# Nanobody substitutions against a bacterial transcriptional regulator

The target was a bacterial transcriptional regulator: MAEVLSALADPTRRRILDALAAHGEATATVLATELPVSRQAIVKHLGVLDQAGLVAGHRAGREARYRVIPERLGITARWMDRLAADWDTRLSVIKQLAEDPAADTPPAESRASEQPKAP

The starting nanobody, numbered sequentially rather than by an antibody scheme, was: QVQLQESGGGLVQPGGSLRLSCAASGFTGRPPIMSWVRQAPGEGREWVSVITLFGSLIYYVDSVKGRFTIARDNVKNTLYLLMDSLKSDDTAVYYCAKLRTFGADGDADYWGQGTQVTVSS

In silico complex, binder last:
């Protein structure tokens, strides 16, 4: 429980998850071309995500390739519901007025990488 | 069993607004990539918008940029398309689709049945 919530609290780890989903699977090297963090930082983030069961890595050549574990995303949604309820308690009217389904929309830097993968 | 069901379509005047919804059920988790696709009579399918699970990657076709907003509610497992400043060219059947990757053609695993949007004066 706490491990999954801690893993998802970081905006960079959420961006890593979205990038992995967009690719299907990817290496830390590929992710470093798309995110404003070093490859070494991405490897550490992937380790945290892997420990939480949110990603899985396997060897395919010289580097590990990672993919999102879809089953954990359903469990994660239930934890997000509990977290949102805590926020409602502390952020009541203002949060309700500002909240939308895209509340997890990333910072401005993530919009620079909004282009979809070409088929 | 996996099911995608769209709603919110209808008849609206030019300049009007609509909100489309797509309820997703039967998935073992949350679909990492969801999309809206539209098809006008006699035309091919056009990818309107795509969104990832946390919304950090979003695509819009050029013709709807600034007018349409894609959003998702991961608690309710529901996808939305907020359509503003509607034009007659937006008239189409709108489908919700789950994508395998952040690509347009050929990558959809699951499709809804579609909801008709008609923009007419």
């Amino acid at each position: 429980m706490a491990e999954v919530l801690s893993a998802l609290a970081d905006p960079t780890r959420r961006r890593i998850l979205d990038a992995l989903a967009a690719h299907g699977e990817a290496t830390a090297t590929v992710l470093a071309t798309e995110l404003p963090v070093s490859r070494q930082a991405i490897v550490k983030h992937l380790g945290v995500l892997d420990q939480a069961g949110l990603v899985a890595g396997h060897r395919a050549g010289r580097e590990a390739r990672y993919r999102v574990i879809p089953e954990r995303l359903g469990i994660t949604a239930r934890w997000m519901d509990r977290l949102a309820a805590d926020w409602d308690t502390r952020l009541s009217v203002i949060k309700q007025l500002a909240e939308d389904p895209a509340a997890d929309t990333p910072p401005a830097e993530s919009r620079a990488s909004e282009q979809p993968k070409a088929p | 069993q996996v099911q995608l069901q769209e709603s919110g379509g209808g008849l609206v005047q030019p300049g009007g607004s609509l909100r489309l919804s797509c309820a997703a059920s039967g998935f073992t988790g949350r679909p990492p990539i969801m999309s809206w696709v539209r098809q006008a009579p006699g035309e091919g399918r056009e990818w309107v918008s795509v969104i990832t699970l946390f919304g950090s990657l979003i695509y819009y076709v050029d013709s709807v940029k600034g007018r349409f907003t894609i959003a998702r509610d991961n608690v309710k497992n529901t996808l939305y398309l907020l359509m503003d400043s509607l034009k007659s060219d937006d008239t189409a059947v709108y489908y919700c689709a789950k994508l395998r990757t952040f690509g347009a053609d050929g990558d959809a695993d699951y499709w809804g049945q579609g909801t008709q949007v008609t923009v007419s004066s």

All structures and outcomes described here were predicted by computation, and none was measured.

## Trial 1: F54Q

The F54Q mutant was predicted to bind far less avidly than the starting design, which served as the first template. In CDR2, F54 had rested against target R14 and L17 and met target D18 through packing and a backbone hydrogen bond. Glutamine gave no reliable pose, suggesting that this site needed a large nonpolar side chain.

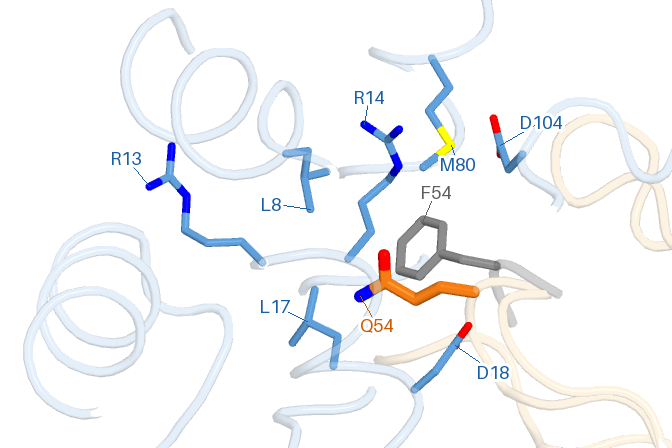
F54Q laid onto the template's pose near target R14, L17 and D18, with the old side chain gray, the new one orange and target residues blue. In every panel, a dashed line is a polar contact in that particular model; only those that persist from model to model count as bonds in the text.

## Trial 2: L53M

For the L53M variant, predicted binding deteriorated sharply. Binder L53 had touched target L73 while its backbone hydrogen-bonded to target D18. Methionine is also hydrophobic, yet the complex could not be modelled with confidence, so leucine's branched shape may have mattered.

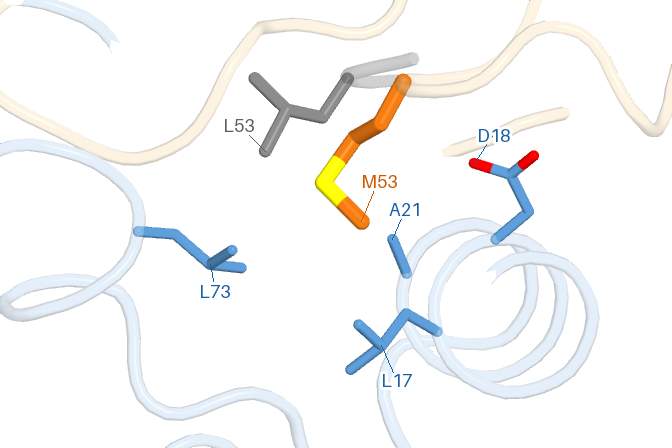
L53M beside target L17, D18, A21 and L73.

## Trial 3: R30Y and S56R

The R30Y/S56R variant was expected to bind much less avidly than the template. R30 in CDR1 had lain against target A77, and S56 in CDR2 had hydrogen-bonded to target D18. No dependable pose emerged. Arginine may have been too bulky to replace serine beside the aspartate, despite its complementary charge, but neither substitution was tested alone.

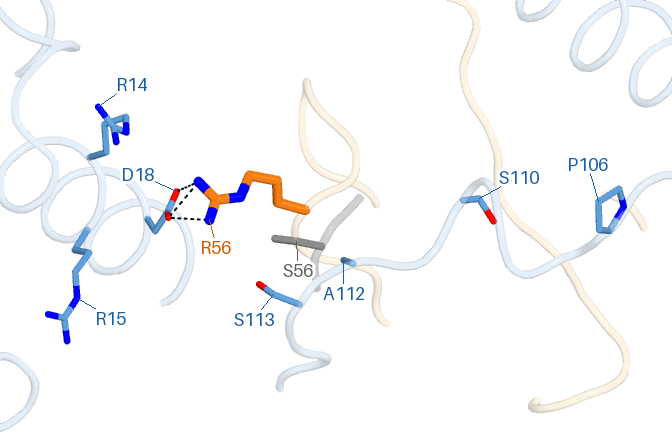
S56R with target R14, R15 and D18.

## Trial 4: P32L

P32L amounted to a large predicted improvement and became part of the template. The CDR1 proline had only grazed target A21 and L73, whereas leucine settled against target A21, V68 and P70, probably filling a hydrophobic patch. The pose moved, bringing binder F54 onto target L8. Binder R30 gained a hydrogen bond between its backbone and that of target P70, although it also approached the like-charged target R78.

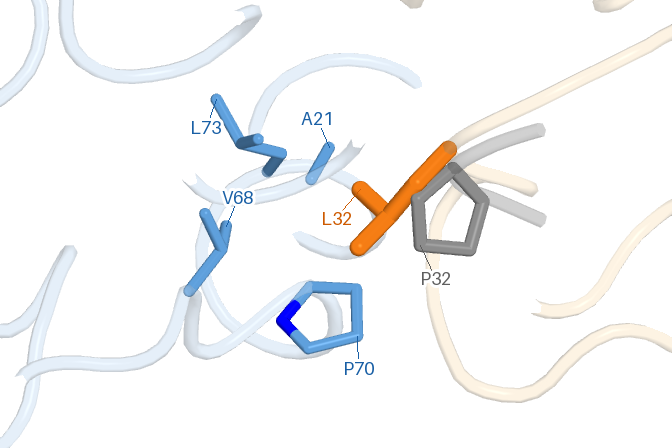
P32L among target A21, V68, P70 and L73.

## Trial 5: G29R

The G29R mutant was predicted to bind less avidly than the template. Glycine had made little contact, while arginine reached target P70 and formed a salt bridge with target E71. As the binder shifted, however, its I33 left target A21, and its R30 moved away from target R78 and lost the backbone bond to P70. The new salt bridge apparently did not repay the rearrangement.

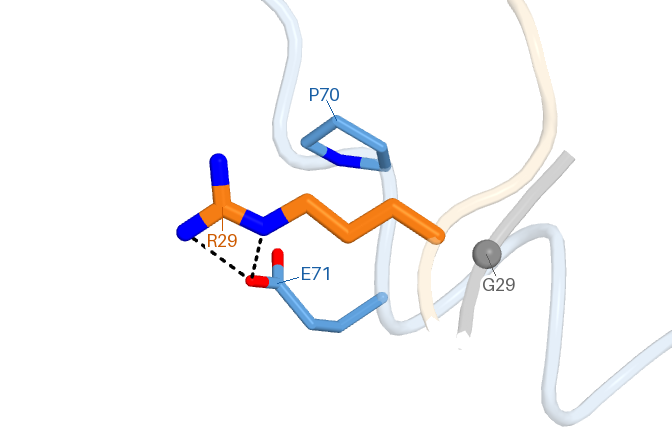
G29R near target P70 and E71, with the template laid onto the new pose.

## Trial 6: F54D

For the F54D variant, modelled binding fell steeply. The phenyl ring had lain among target L8, R14, L17 and D18, and its replacement left no trustworthy pose. Aspartate presumably gave up that packing while putting a negative charge beside target D18.

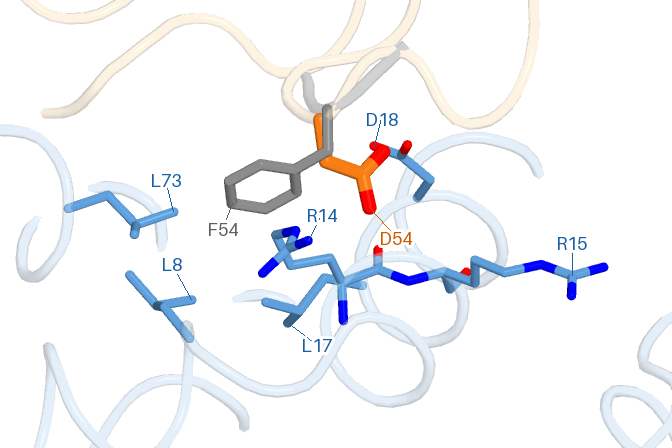
F54D laid onto the template's pose near target L8, R14, L17 and D18.

## Trial 7: L53Y and F54G

The L53Y/F54G variant was expected to bind far less avidly than the template. It enlarged the side chain facing target L73 and removed the ring facing target L8 and L17, and the binder could not be placed reliably. Losing F54 was a plausible cause given the earlier trials, though tyrosine could have contributed.

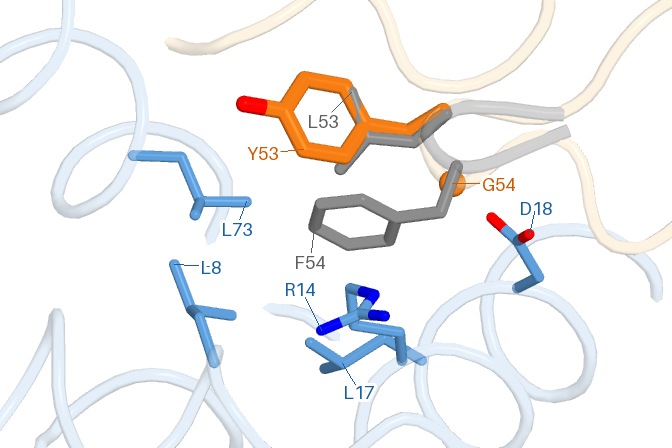
L53Y and F54G laid onto the template's pose near target L8, L17, D18 and L73.

## Trial 8: G29S

G29S came out as a neutral change in the predictions and was not kept. Serine made fuller contact with target P70 than glycine had. In the shifted pose, binder R30 traded its backbone bond to target P70 and its proximity to R78 for a salt bridge with target D81, while binder F54 left target L8. Gains and losses may have cancelled.

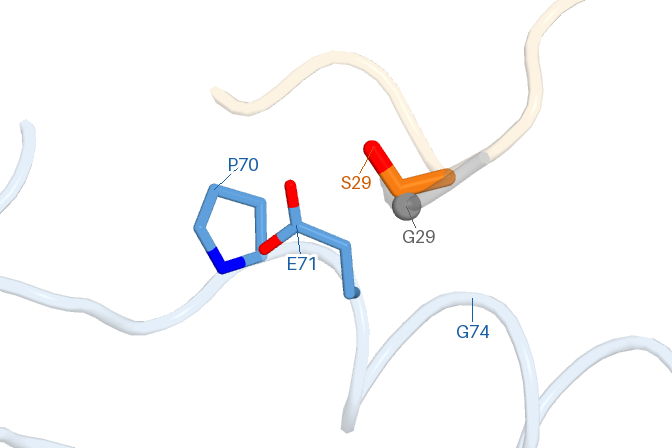
G29S beside target P70, E71 and G74.

## Trial 9: R30F and I33S

The R30F/I33S mutant was predicted to bind much less avidly than the template. Binder F30 kept arginine's contacts with target P70, L73 and G74 and added A77. Binder S33, however, scarcely reached target A21, where isoleucine had packed, and binder F54 slipped off target L8. The contacts pointed to the loss of isoleucine as the likelier cause, although I33S was never tested alone.

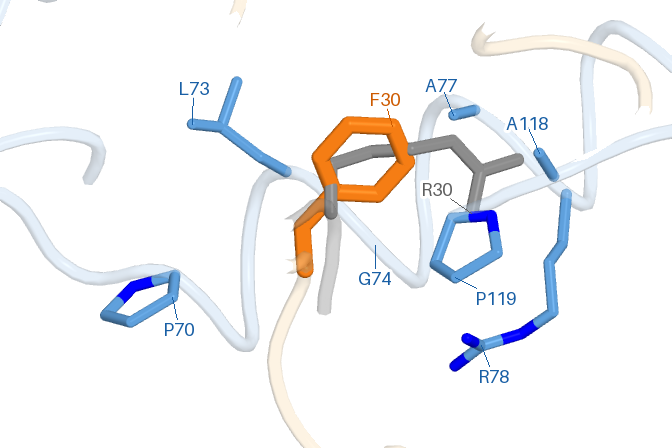
R30F with target P70, L73, G74, A77 and R78.

## Trial 10: G29F

For the G29F variant, predicted binding persisted essentially unchanged, and the template kept its glycine. The ring added packing against target P70, but binder L32 lost its own contact there. Binder R30 again exchanged its backbone bond to P70 for a salt bridge with target D81. Neither a small nor a large side chain at position 29 seemed to offer a net gain.

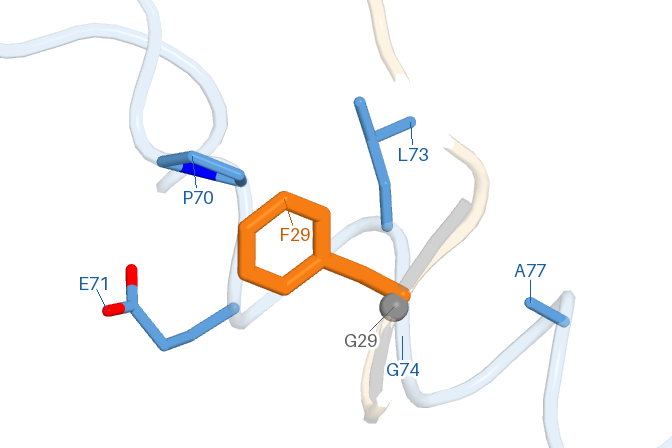
G29F near target P70, E71 and G74, with the template laid onto the new pose.

## Trial 11: T28D and R30F

The T28D/R30F variant was expected to bind about as well as the template and was not carried forward. Binder residue 28 stayed at the margin, near target E71. Binder F30 kept the backbone bond to target P70 and lay against target L73 and A77, while binder F54 lost target L8. Tolerance of R30F here strengthened the suspicion that I33S had caused the drop in trial 9.

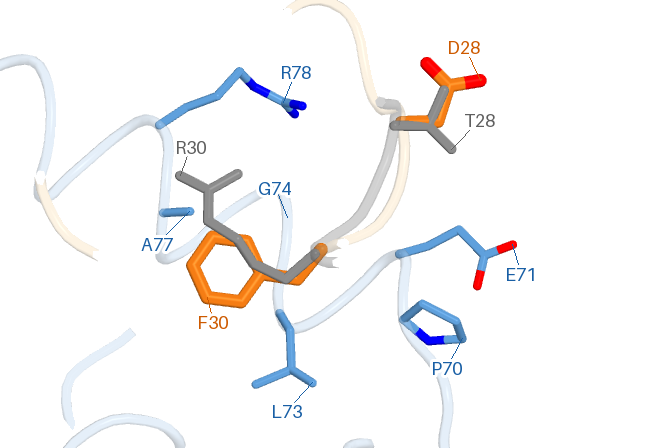
T28D and R30F with target P70, E71, L73 and A77.

## Trial 12: T28K and S56T

Together, T28K and S56T were a predicted improvement, and both entered the template. Binder T56 preserved serine's hydrogen bonds to target D18 and added packing against target R15, plausibly through its extra methyl group. Binder K28 only brushed target E71, and the pose shifted so that binder R30 no longer sat near target R78. The contacts made S56T the easier explanation, but the two effects were not separated.

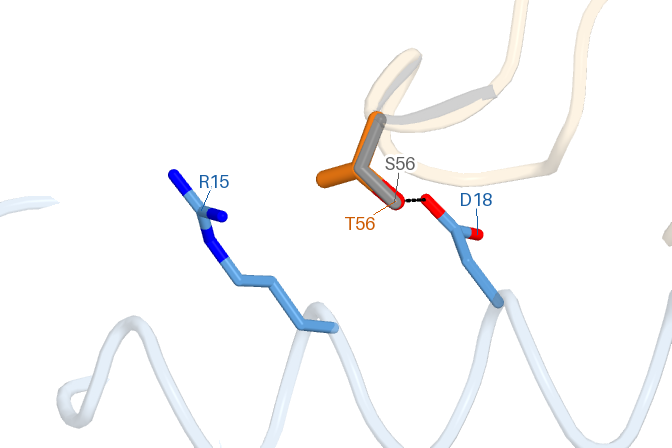
S56T near target R15 and D18, with the template laid onto the new pose.

## Trial 13: L32R

The L32R mutant was predicted to bind far less avidly than the template. Arginine still met target A21 and P70 but lost V68. The displaced binder also gave up the packing of R30, I33 and F54 against target L73, A21 and L8, respectively. A long, charged side chain probably suited this nonpolar patch poorly.

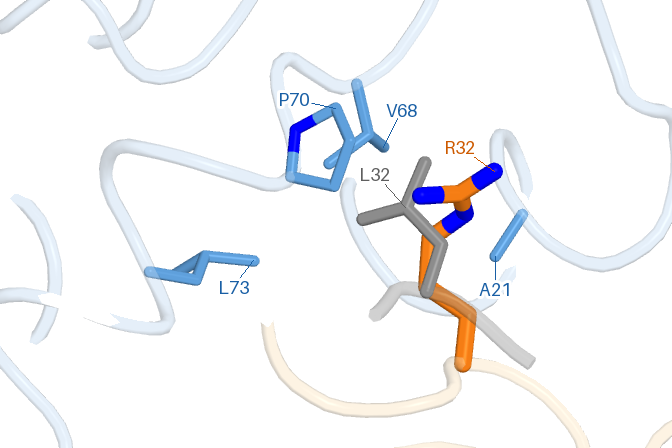
L32R among target A21, V68, P70 and L73.

## Trial 14: L57R

For the L57R variant, computed binding deteriorated severely. Binder L57 had made only glancing contact with target D18, A19 and A22, yet arginine yielded no credible pose. Those slight contacts did not explain so large an effect.

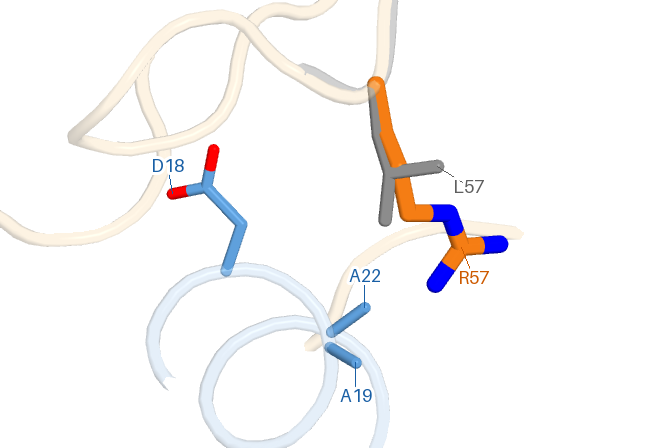
L57R laid onto the template's pose near target D18, A19 and A22.

## Trial 15: R30L

The R30L variant was expected to bind more avidly than the template, and replaced it. Leucine retained the backbone bond to target P70 and the contact with L73, and also reached target A77. With the accompanying shift, binder framework residue K76 formed a salt bridge with target D81. Phenylalanine had made similar local contacts without a gain when paired with T28D, so the benefit may have depended on leucine's fit or the new salt bridge more than on hydrophobicity alone.

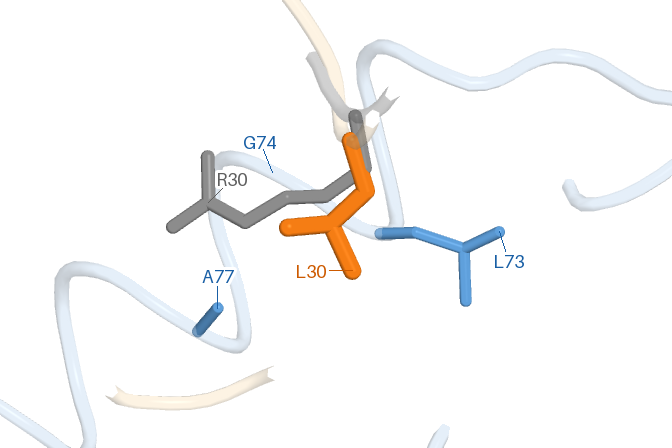
R30L beside target L73, G74 and A77.

## Trial 16: L32Y and L53K

The L32Y/L53K pair was a major predicted setback. Binder L32 had fitted against target A21, V68 and P70, and the backbone of binder L53 had bonded to target D18. The variant's placement was too uncertain to interpret. Tyrosine's bulk, lysine's charge or both could have been responsible.

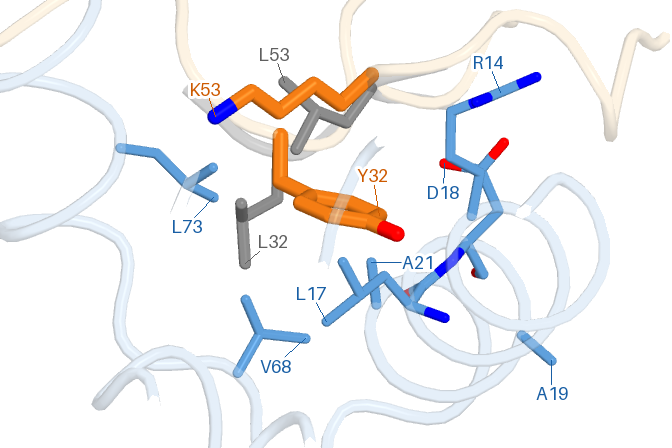
L32Y and L53K laid onto the template's pose near target D18, A21, V68 and L73.

## Trial 17: F54H

The F54H mutant was predicted to bind much less avidly than the template. Histidine preserved the contacts with target R14, L17 and D18, including the backbone hydrogen bond, but did not reach target L8. As with glutamine and aspartate, a smaller and more polar side chain seemed unable to stand in for phenylalanine.

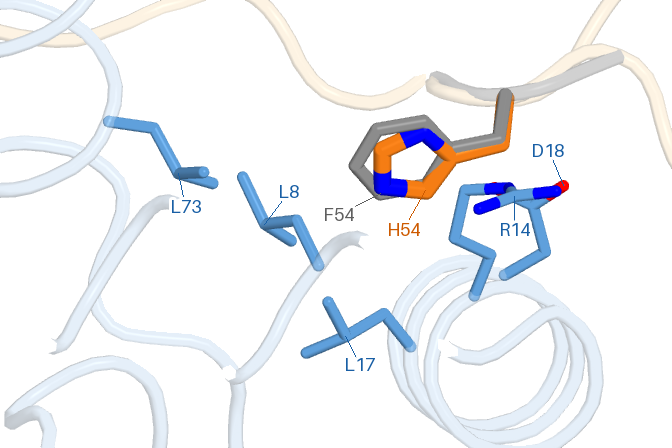
F54H among target L8, R14, L17 and D18.

## Trial 18: T52H

For the T52H variant, predicted binding worsened greatly. Histidine touched target D18 and A22 but lacked threonine's hydrogen bond to D18. Although binder L57 gained contact with that aspartate, binder F54 and T56 stopped packing against it, and F102 in CDR3 lost its backbone bond to target A22. The larger ring probably disturbed the close fit of CDR2.

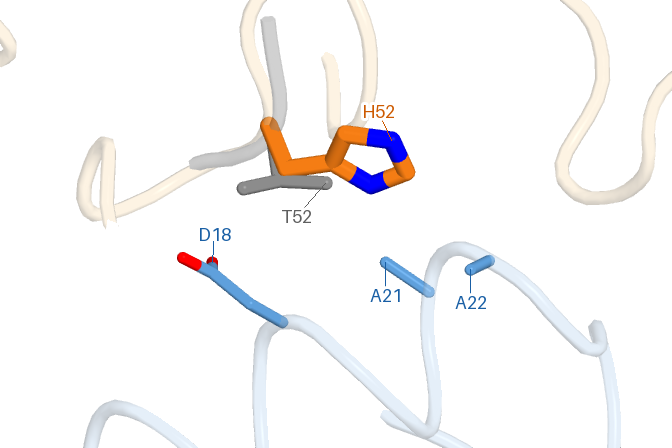
T52H beside target D18, A21 and A22.

## The final design and what the target favored

The best design came from trial 15, carried T28K, R30L, P32L and S56T, and was predicted to bind far better than the start, with a confidently modelled interface: QVQLQESGGGLVQPGGSLRLSCAASGFKGLPLIMSWVRQAPGEGREWVSVITLFGTLIYYVDSVKGRFTIARDNVKNTLYLLMDSLKSDDTAVYYCAKLRTFGADGDADYWGQGTQVTVSS

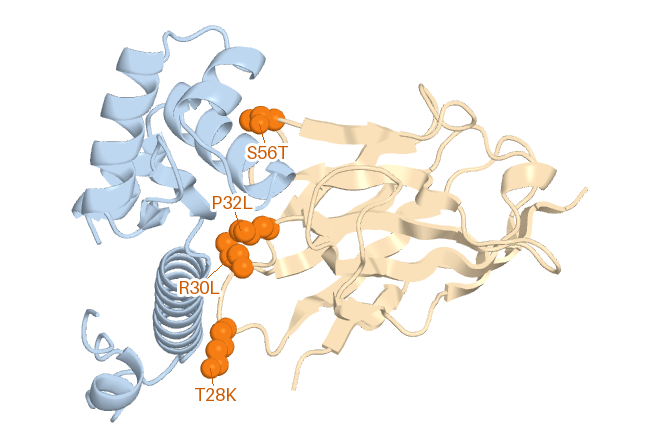
The final complex, with the target pale blue, the binder pale orange and the side chains that differ from the start as orange spheres.

The predictions favored a binder whose CDR2 closely surrounded target D18, with hydrogen bonds from the backbone of residues 53 to 56 and from small hydroxyl side chains at 52 and 56. They preferred leucine at binder position 53 and phenylalanine at 54, where the ring reached target L8, R14 and L17.

In CDR1 they favored aliphatic side chains: L30 against target L73 and A77, L32 against target A21, V68 and P70, and probably I33 against target A21. Binder F102 on target A22, V75 on target M80 and D81, and the K76 salt bridge to D81 completed the modelled interface, although those positions were never varied.

The predictions disfavored polar replacements for binder F54, histidine at 52, methionine at 53, and arginine at 29, 32 or 57. Extra contacts at binder position 29, even a salt bridge, brought no predicted benefit, whereas the largest gain came from placing leucine at 32 against the target's nonpolar patch.